The target is the cyclin-dependent kinases regulatory subunit from Panpulmonata.

Target sequence: MLDGKKAECRGKKIINKFTEEEMSSLQKQIYYSDKYTDDEYEYRHVLLPKEIAKLVPKTHLMSETEWRSIGVQQSHGWVHYMRHDPEPHVLLFRRKLPDK

Starting minibinder: NEEEEIREEIEFYSALLWVAREPLKRGVSREAIYRAHMKFINTLENPIVRSYLAERLLEVLSQ

Predicted starting complex, target first:
């Protein structure tokens, strides 16, 4: 598969410049909020350290593969559903609640 | 340069203020939003930063 070229693999993995050791350290700095809900969705926001925030695309909302590739670790089903361009270090996620 | 570090921290985490507005628009309870945000704010070491962000959060959630 394609090796490591950032711009050529849009929509797949976001390629980062960090070593495994650097990525591990930065991942520990990612803050995951508690969840909050409305009738249809649960929500969470995730705060990225500045180094990872630079990897966030400005052109589209991230797919699951993309946000996992920049170090976000959470269960399946979370959707990056909103951007606020001045503050790329904050990611807004939601996930549909199961039908009851 | 402690004062500058405080300003930078406040500026960086002020993003939480606009983040609180989105679930509020969707009808998530103010209490749930407050609790989630305060849980994070309370992890911050500097009490000046905590107080500033907590006060601004309450302002956002009040109207």
């Amino acid at each position: 598969m394609l090796d490591g070229k950032k711009a050529e693999c849009r929509g797949k993995k976001i390629i980062n410049k960090f070593t495994e050791e650097e990525m591990s350290s930065l991942q520990k700095q990612i803050y995951y909020s508690d969840k909050y809900t409305d009738d249809e969705y649960e929500y969470r926001h995730v705060l990225l350290p500045k180094e990872i925030a630079k990897l966030v695309p400005k052109t589209h909302l991230m797919s699951e593969t993309e946000w996992r590739s920049i170090g976000v670790q959470q269960s399946h089903g979370w959707v990056h559903y909103m951007r606020h361009d001045p503050e790329p270090h904050v990611l807004l996620f939601r996930r549909k609640l199961p039908d009851k | 340069n402690e004062e500058e570090e405080i300003r930078e921290e406040i500026e960086f985490y002020s993003a939480l203020l606009w983040v609180a507005r989105e679930p509020l628009k969707r009808g998530v309870s103010r209490e749930a939003i407050y609790r989630a945000h305060m849980k994070f704010i309370n992890t911050l070491e500097n009490p000046i930063v905590r107080s500033y962000l907590a006060e601004r959060l309450l302002e956002v959630l009040s109207q």

All structures and binding changes described here are computed predictions, not laboratory observations.

## E22->S

Q: Binder E22, in helix 1, rests against target M82. Is the binder predicted to bind better with E22->S?

A: No, worse, so the starting design remains the baseline. The variant cannot be placed on the target with confidence, which leaves its contacts unknown. One possibility is that serine is too short to replace the packing of glutamate's carbon chain against the methionine.

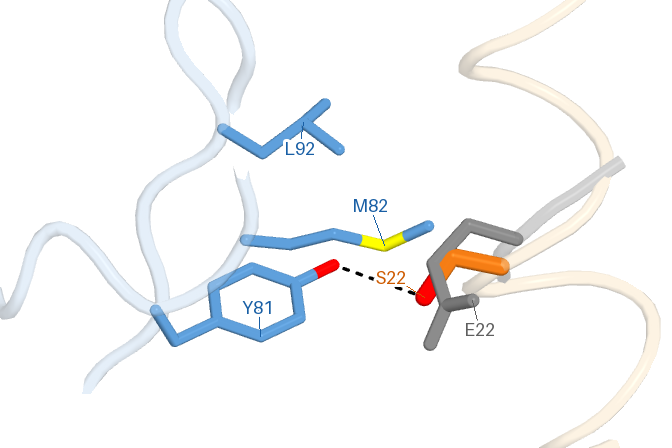
Binder E22->S, with the old side chain in gray, the new one in orange, and target Y81, M82 and L92 in blue. These views use one predicted model apiece and draw its polar contacts as dashes; a bond that most other predictions lack is treated as absent in the text.

## F12->V

Q: Binder F12, in helix 1, touches target K50 and H89 and makes a backbone hydrogen bond to H89. What is the impact of F12->V on binding strength?

A: Predicted binding strength decreases, and F12 stays. No reliable bound arrangement emerges, so the reason is tentative: a small, branched valine probably cannot cover the surface that the aromatic ring does.

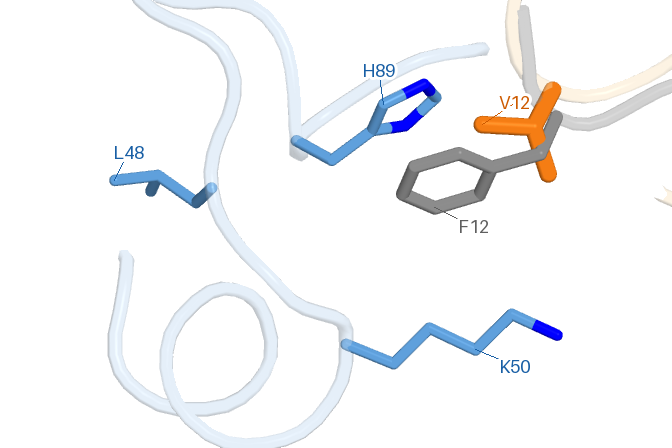
Binder F12->V beside target L48, K50 and H89.

## Y13->F

Q: Binder Y13, in helix 1, lies against target L47. True or false: Y13->F would impair recognition of the target?

A: True, recognition is predicted to suffer, and the substitution is dropped. Only a hydroxyl group is removed, which suggests that it matters. The contacts do not say why, since the tyrosine shows no hydrogen bond to the target and the variant's placement is uncertain.

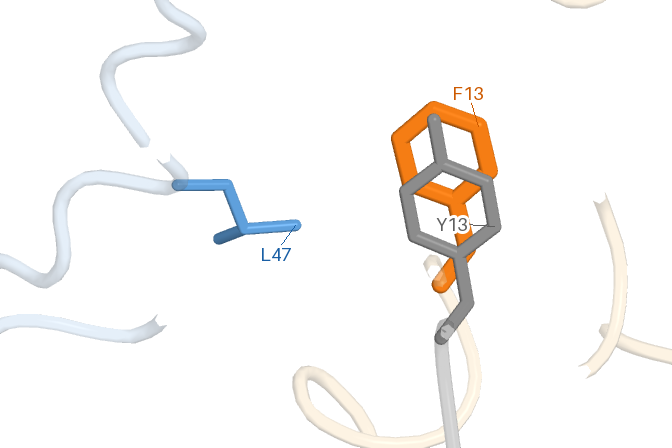
Binder Y13->F with target L47.

## F40->H

Q: Binder F40, in helix 2, contacts target Y31 and L47. Does the binder bind better with F40->H?

A: Yes, predicted binding is better, and H40 joins the baseline. Histidine keeps both contacts while adding a hydrogen bond to target H45 and a backbone hydrogen bond to Y31. Elsewhere, binder F12, L16 and H37 gain packing against target L47, H45 and Y36, respectively. This partly polar site seems to suit a ring that can both pack and hydrogen bond.

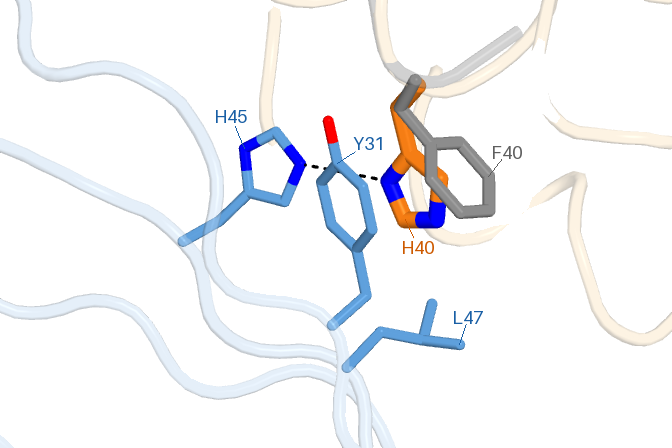
Binder F40->H among target Y31, H45 and L47.

## P23->A

Q: Binder P23 sits in helix 1, against target Y36. How does P23->A affect binding strength?

A: Modelled binding strength increases greatly, and A23 is carried forward. The alanine only grazes Y36. Binder R26 gains contact with target Y81, while binder F12, V19 and H37 lose their packing against target L47, V90 and Y36, respectively.

These contacts hardly explain so large a gain. A plausible cause lies in the backbone: proline lacks the amide hydrogen used in helical hydrogen bonds, so alanine may let helix 1 settle into a better shape.

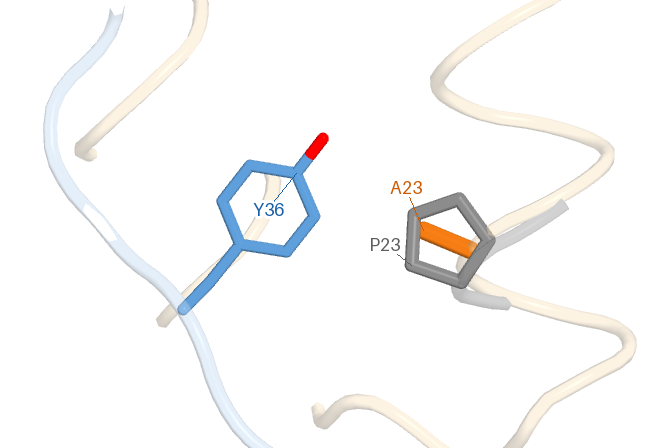
Binder P23->A next to target Y36.

## A32->G and H37->F

Q: In helix 2, binder A32 just brushes target Y36, and binder H37 just brushes target H45. Is it true that A32->G with H37->F would impair recognition?

A: Not true; predicted recognition improves, and both substitutions enter the baseline. G32 remains at the fringe of Y36, while F37 packs against both Y36 and H45. Among other shifts, binder A36 meets target D34, and binder F12 regains target L47 as binder L16 loses it. A better fit of phenylalanine against two target rings is a reasonable explanation, though neither substitution is tested alone.

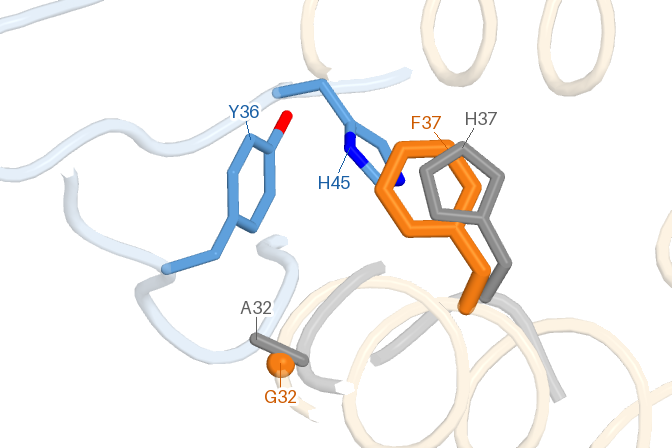
Binder H37->F and A32->G with target Y36 and H45.

## I6->T and S62->A

Q: Binder I6 in helix 1 and S62 in helix 3 have no lasting contact with the target. Does binding improve with I6->T and S62->A?

A: No, it is predicted to be about the same, and neither is kept. The new residues also stay clear of the target, which probably explains the lack of effect.

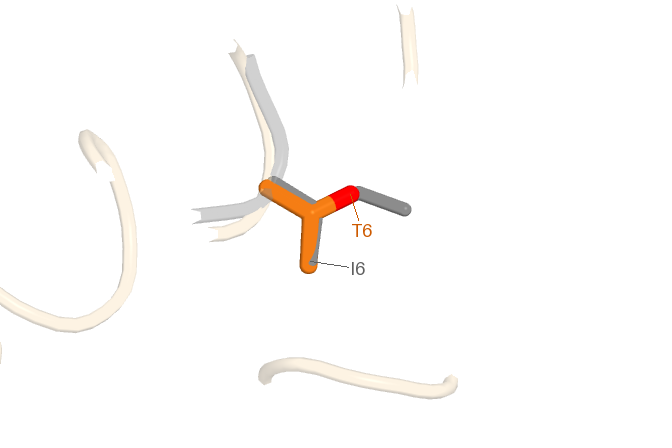
Binder I6->T, with no target residue near enough to draw.

## S62->A

Q: Binder S62 lies off the interface, near the end of the chain. What does S62->A alone do to binding strength?

A: Computed binding strength is essentially unaffected, so the baseline stands. Alanine makes no steady target contact either. It generally favors helices more than serine does, but no benefit shows here.

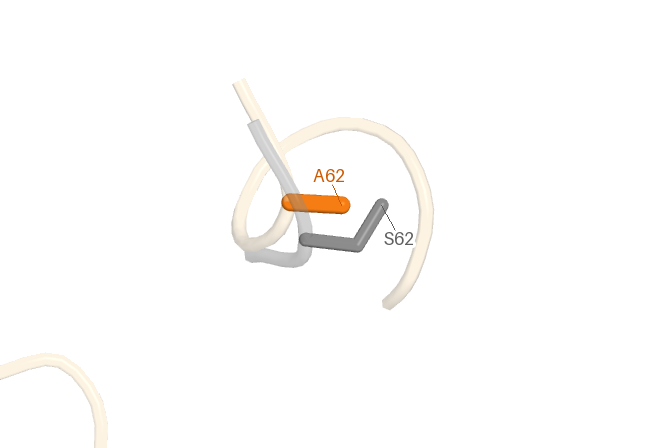
Binder S62->A, too far from the target for any of its residues to appear.

## E31->R and S51->A

Q: Neither binder E31 in helix 2 nor S51 in helix 3 consistently touches the target. Would E31->R with S51->A impair recognition?

A: No, recognition is expected to stay steady, and the pair is not adopted. Neither replacement engages the target, so even a charge reversal appears tolerable at this spot outside the interface.

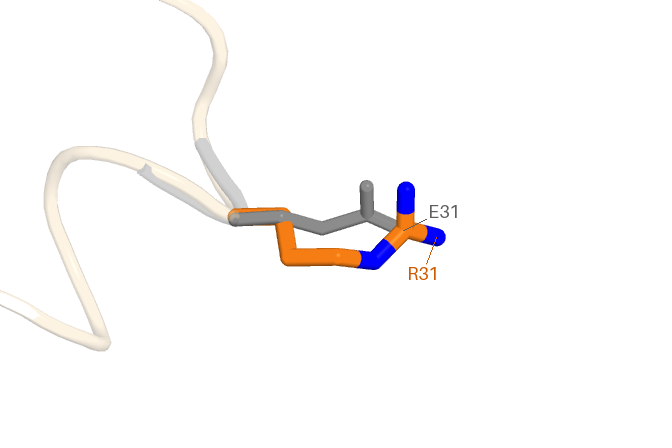
Binder E31->R, with no target residue within drawing range.

## G32->E and F37->H

Q: Binder G32 lightly touches target Y36, and binder F37 lies against target Y36 and H45. Does the binder do better with G32->E and F37->H?

A: No, predicted binding is worse, so G32 and F37 remain. E32 only skims target K35, Y36 and T37, while H37 keeps H45 but loses Y36. Binder A36 also loses target D34, and new contacts from binder W18 and R35 do not appear to compensate. The result fits a preference for phenylalanine at binder position 37, but the glutamate could also be responsible.

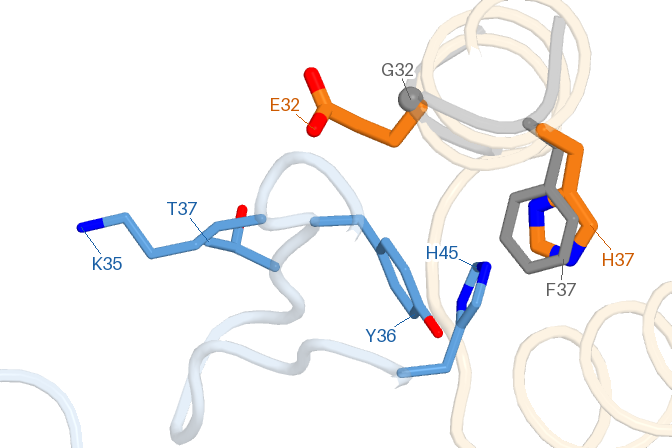
Binder F37->H and G32->E alongside target K35, Y36, T37 and H45.

## I48->V

Q: Binder I48, in helix 3, makes no stable target contact. What is the effect of I48->V on binding strength?

A: Predicted strength is about the same, and I48 is retained. Valine is likewise out of contact, and the binder seems to absorb the loss of one carbon here.

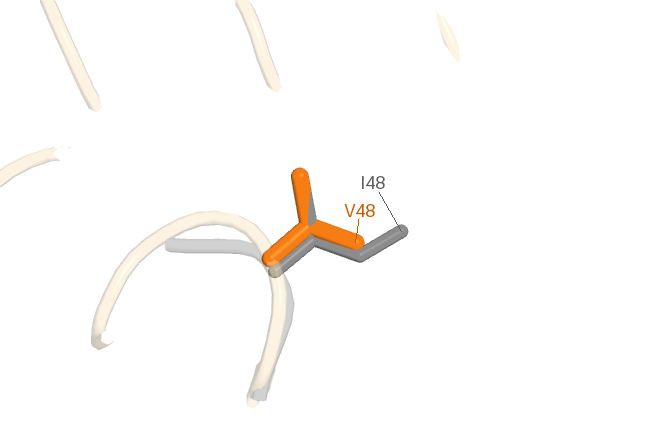
Binder I48->V, with no target residue close enough to show.

## A36->V

Q: Binder A36, in helix 2, sits against target D34 and Y36. True or false: A36->V would impair recognition?

A: False; modelled recognition holds steady, and the baseline keeps alanine. Valine touches the same two residues. There seems to be room for a slightly larger nonpolar side chain, but the extra bulk finds no new partner.

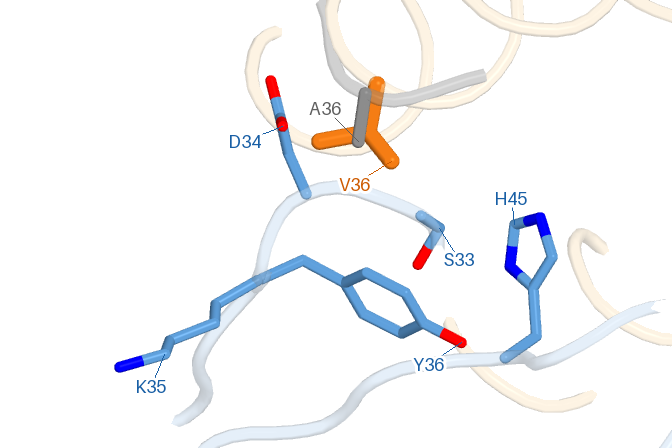
Binder A36->V near target S33, D34, K35, Y36 and H45.

## L16->I and F37->Y

Q: Binder L16, in helix 1, contacts target H45, and binder F37 contacts target Y36 and H45. Is binding better with L16->I and F37->Y?

A: No, it is predicted to be far worse, and both are discarded. I16 packs against target L47 instead of H45. Y37 keeps the ring's contacts and adds hydrogen bonds to Y36 and H45, but binder H40 loses its own hydrogen bond to H45.

The new hydroxyl may compete with H40, or isoleucine's branching near the backbone may disturb the fit of helix 1. The two effects cannot be separated here, but extra hydrogen bonds clearly do not guarantee a better prediction.

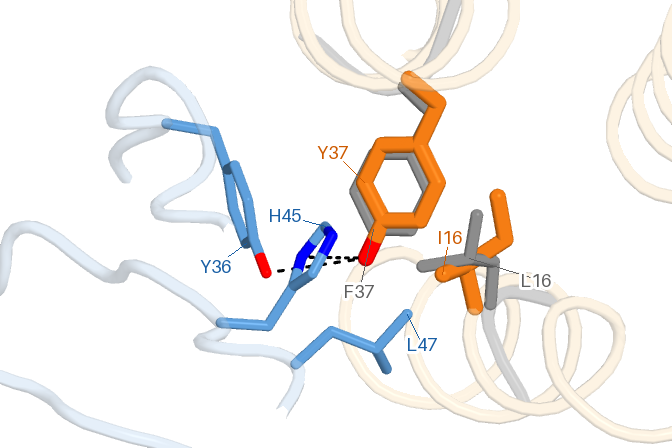
Binder F37->Y and L16->I with target Y36, H45 and L47.

## F12->A and A36->E

Q: Binder F12 touches target L47, K50 and H89, with a backbone hydrogen bond to H89, while binder A36 touches target D34 and Y36. How do F12->A and A36->E change binding strength?

A: Predicted strength falls sharply, and the baseline is unchanged. A12 has no lasting contact with the target. E36 keeps its neighbors and hydrogen bonds to the backbone of D34, but brings its negative charge close to that aspartate. Binder K39 also stops packing against D34. Lost aromatic packing and charge repulsion are both plausible causes, in unknown proportions.

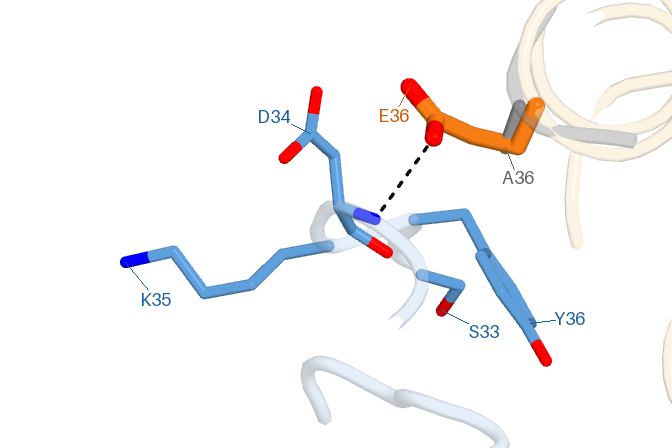
Binder A36->E beside target S33, D34, K35 and Y36.

## F12->Y

Q: The ring of binder F12 spans target L47, K50 and H89. Is it true that F12->Y would impair recognition?

A: Not true; predicted recognition stays level, and F12 remains in the baseline. Tyrosine preserves the L47 and H89 interactions, gives up K50 and hydrogen bonds to the backbone of target L48. Binder L16 also regains L47. Set beside the valine result, this suggests that the aromatic ring is what counts, with the hydroxyl offering no net gain.

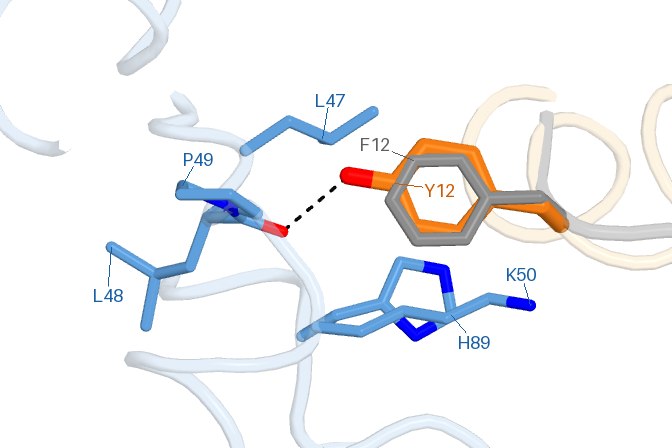
Binder F12->Y among target L47, L48, P49, K50 and H89.

## A15->H

Q: Binder A15, in helix 1, nestles against target E87 and V90. Does the binder bind better with A15->H?

A: No, computed binding is worse, so A15 stays. Histidine hydrogen bonds to target H84 and touches H84, E87 and H89, but no longer V90. Farther along the helix, binder V19 loses target H45 and binder E22 loses target M82. The larger side chain probably nudges the helix out of its close fit.

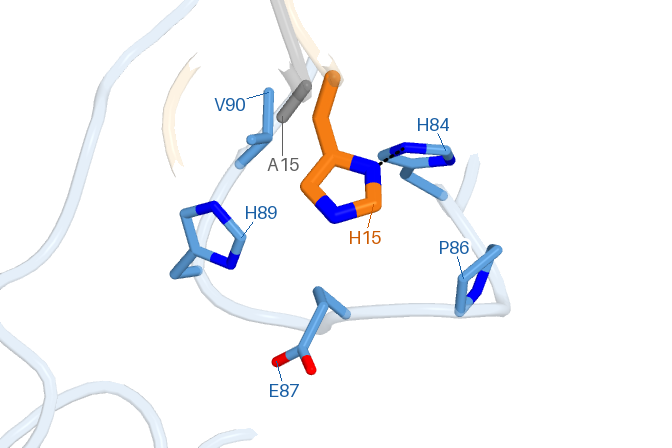
Binder A15->H with target H84, P86, E87, H89 and V90.

## F12->Y and V28->E

Q: Binder F12 contacts target L47, K50 and H89, and binder V28, in a loop, contacts target Y36, T37 and Y43. What is the impact of F12->Y with V28->E on binding strength?

A: Predicted strength decreases greatly, and neither is kept. Y12 retains the old contacts and adds a hydrogen bond to the backbone of target L48. E28 has the same neighbors as valine, while binder E22 loses target M82 and binder R26 is no longer close to target R94.

Because F12->Y alone is neutral, V28->E is the likely cause. Placing a charge against two tyrosine rings may cost it favorable interactions with water without supplying an opposite charge in return.

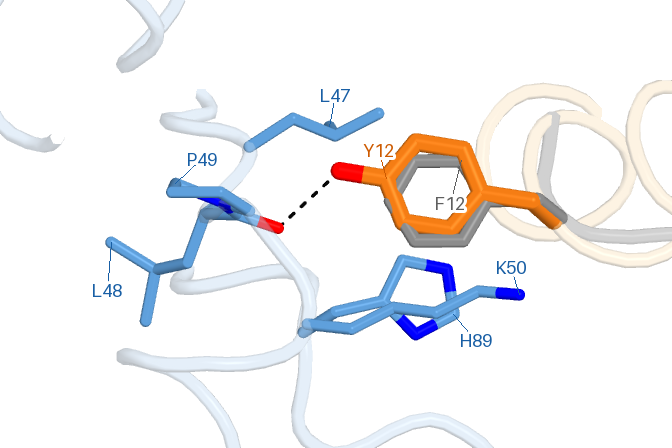
Binder F12->Y in the paired variant, with target L47, L48, P49, K50 and H89.

## What this target wants from a binder

The best design carries P23->A, A32->G, H37->F and F40->H. It is predicted to bind far better than the starting design, with a confidently modelled interface.

Final sequence: NEEEEIREEIEFYSALLWVAREALKRGVSREGIYRAFMKHINTLENPIVRSYLAERLLEVLSQ

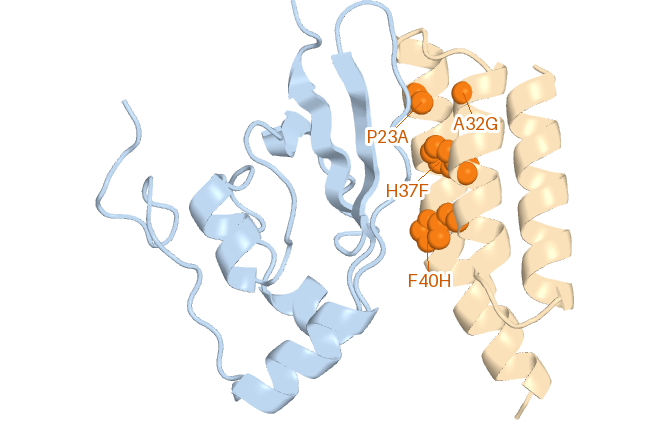
The whole final complex, with the target in pale blue, the binder in pale orange and side chains that differ from the start as orange spheres.

Along binder helix 1, the predictions favor an aromatic ring at position 12 against target L47 and H89, tyrosine at 13, a small residue at 15, and glutamate over serine at 22. Alanine in place of proline at 23 gives the largest improvement. Binder L16, W18 and V19 add nonpolar packing across target H45, M82, H84 and L92, and binder R26 reaches target Y43 and Y81, though none of these is varied alone.

In the binder's loop and helix 2, the predictions favor nonpolar V28 against target Y36 and Y43, alanine or valine at 36, and histidine at 40, which both packs and hydrogen bonds to target H45. Binder F37, favored together with G32, covers target Y36 and H45, while binder K39 forms a salt bridge with target D34.

The predictions argue against shrinking binder position 12, enlarging 15 to histidine or leaving proline at 23. Paired variants also caution against negative charge at 28 or 36, and against combining I16 with Y37. The substitutions tried away from the interface make little predicted difference.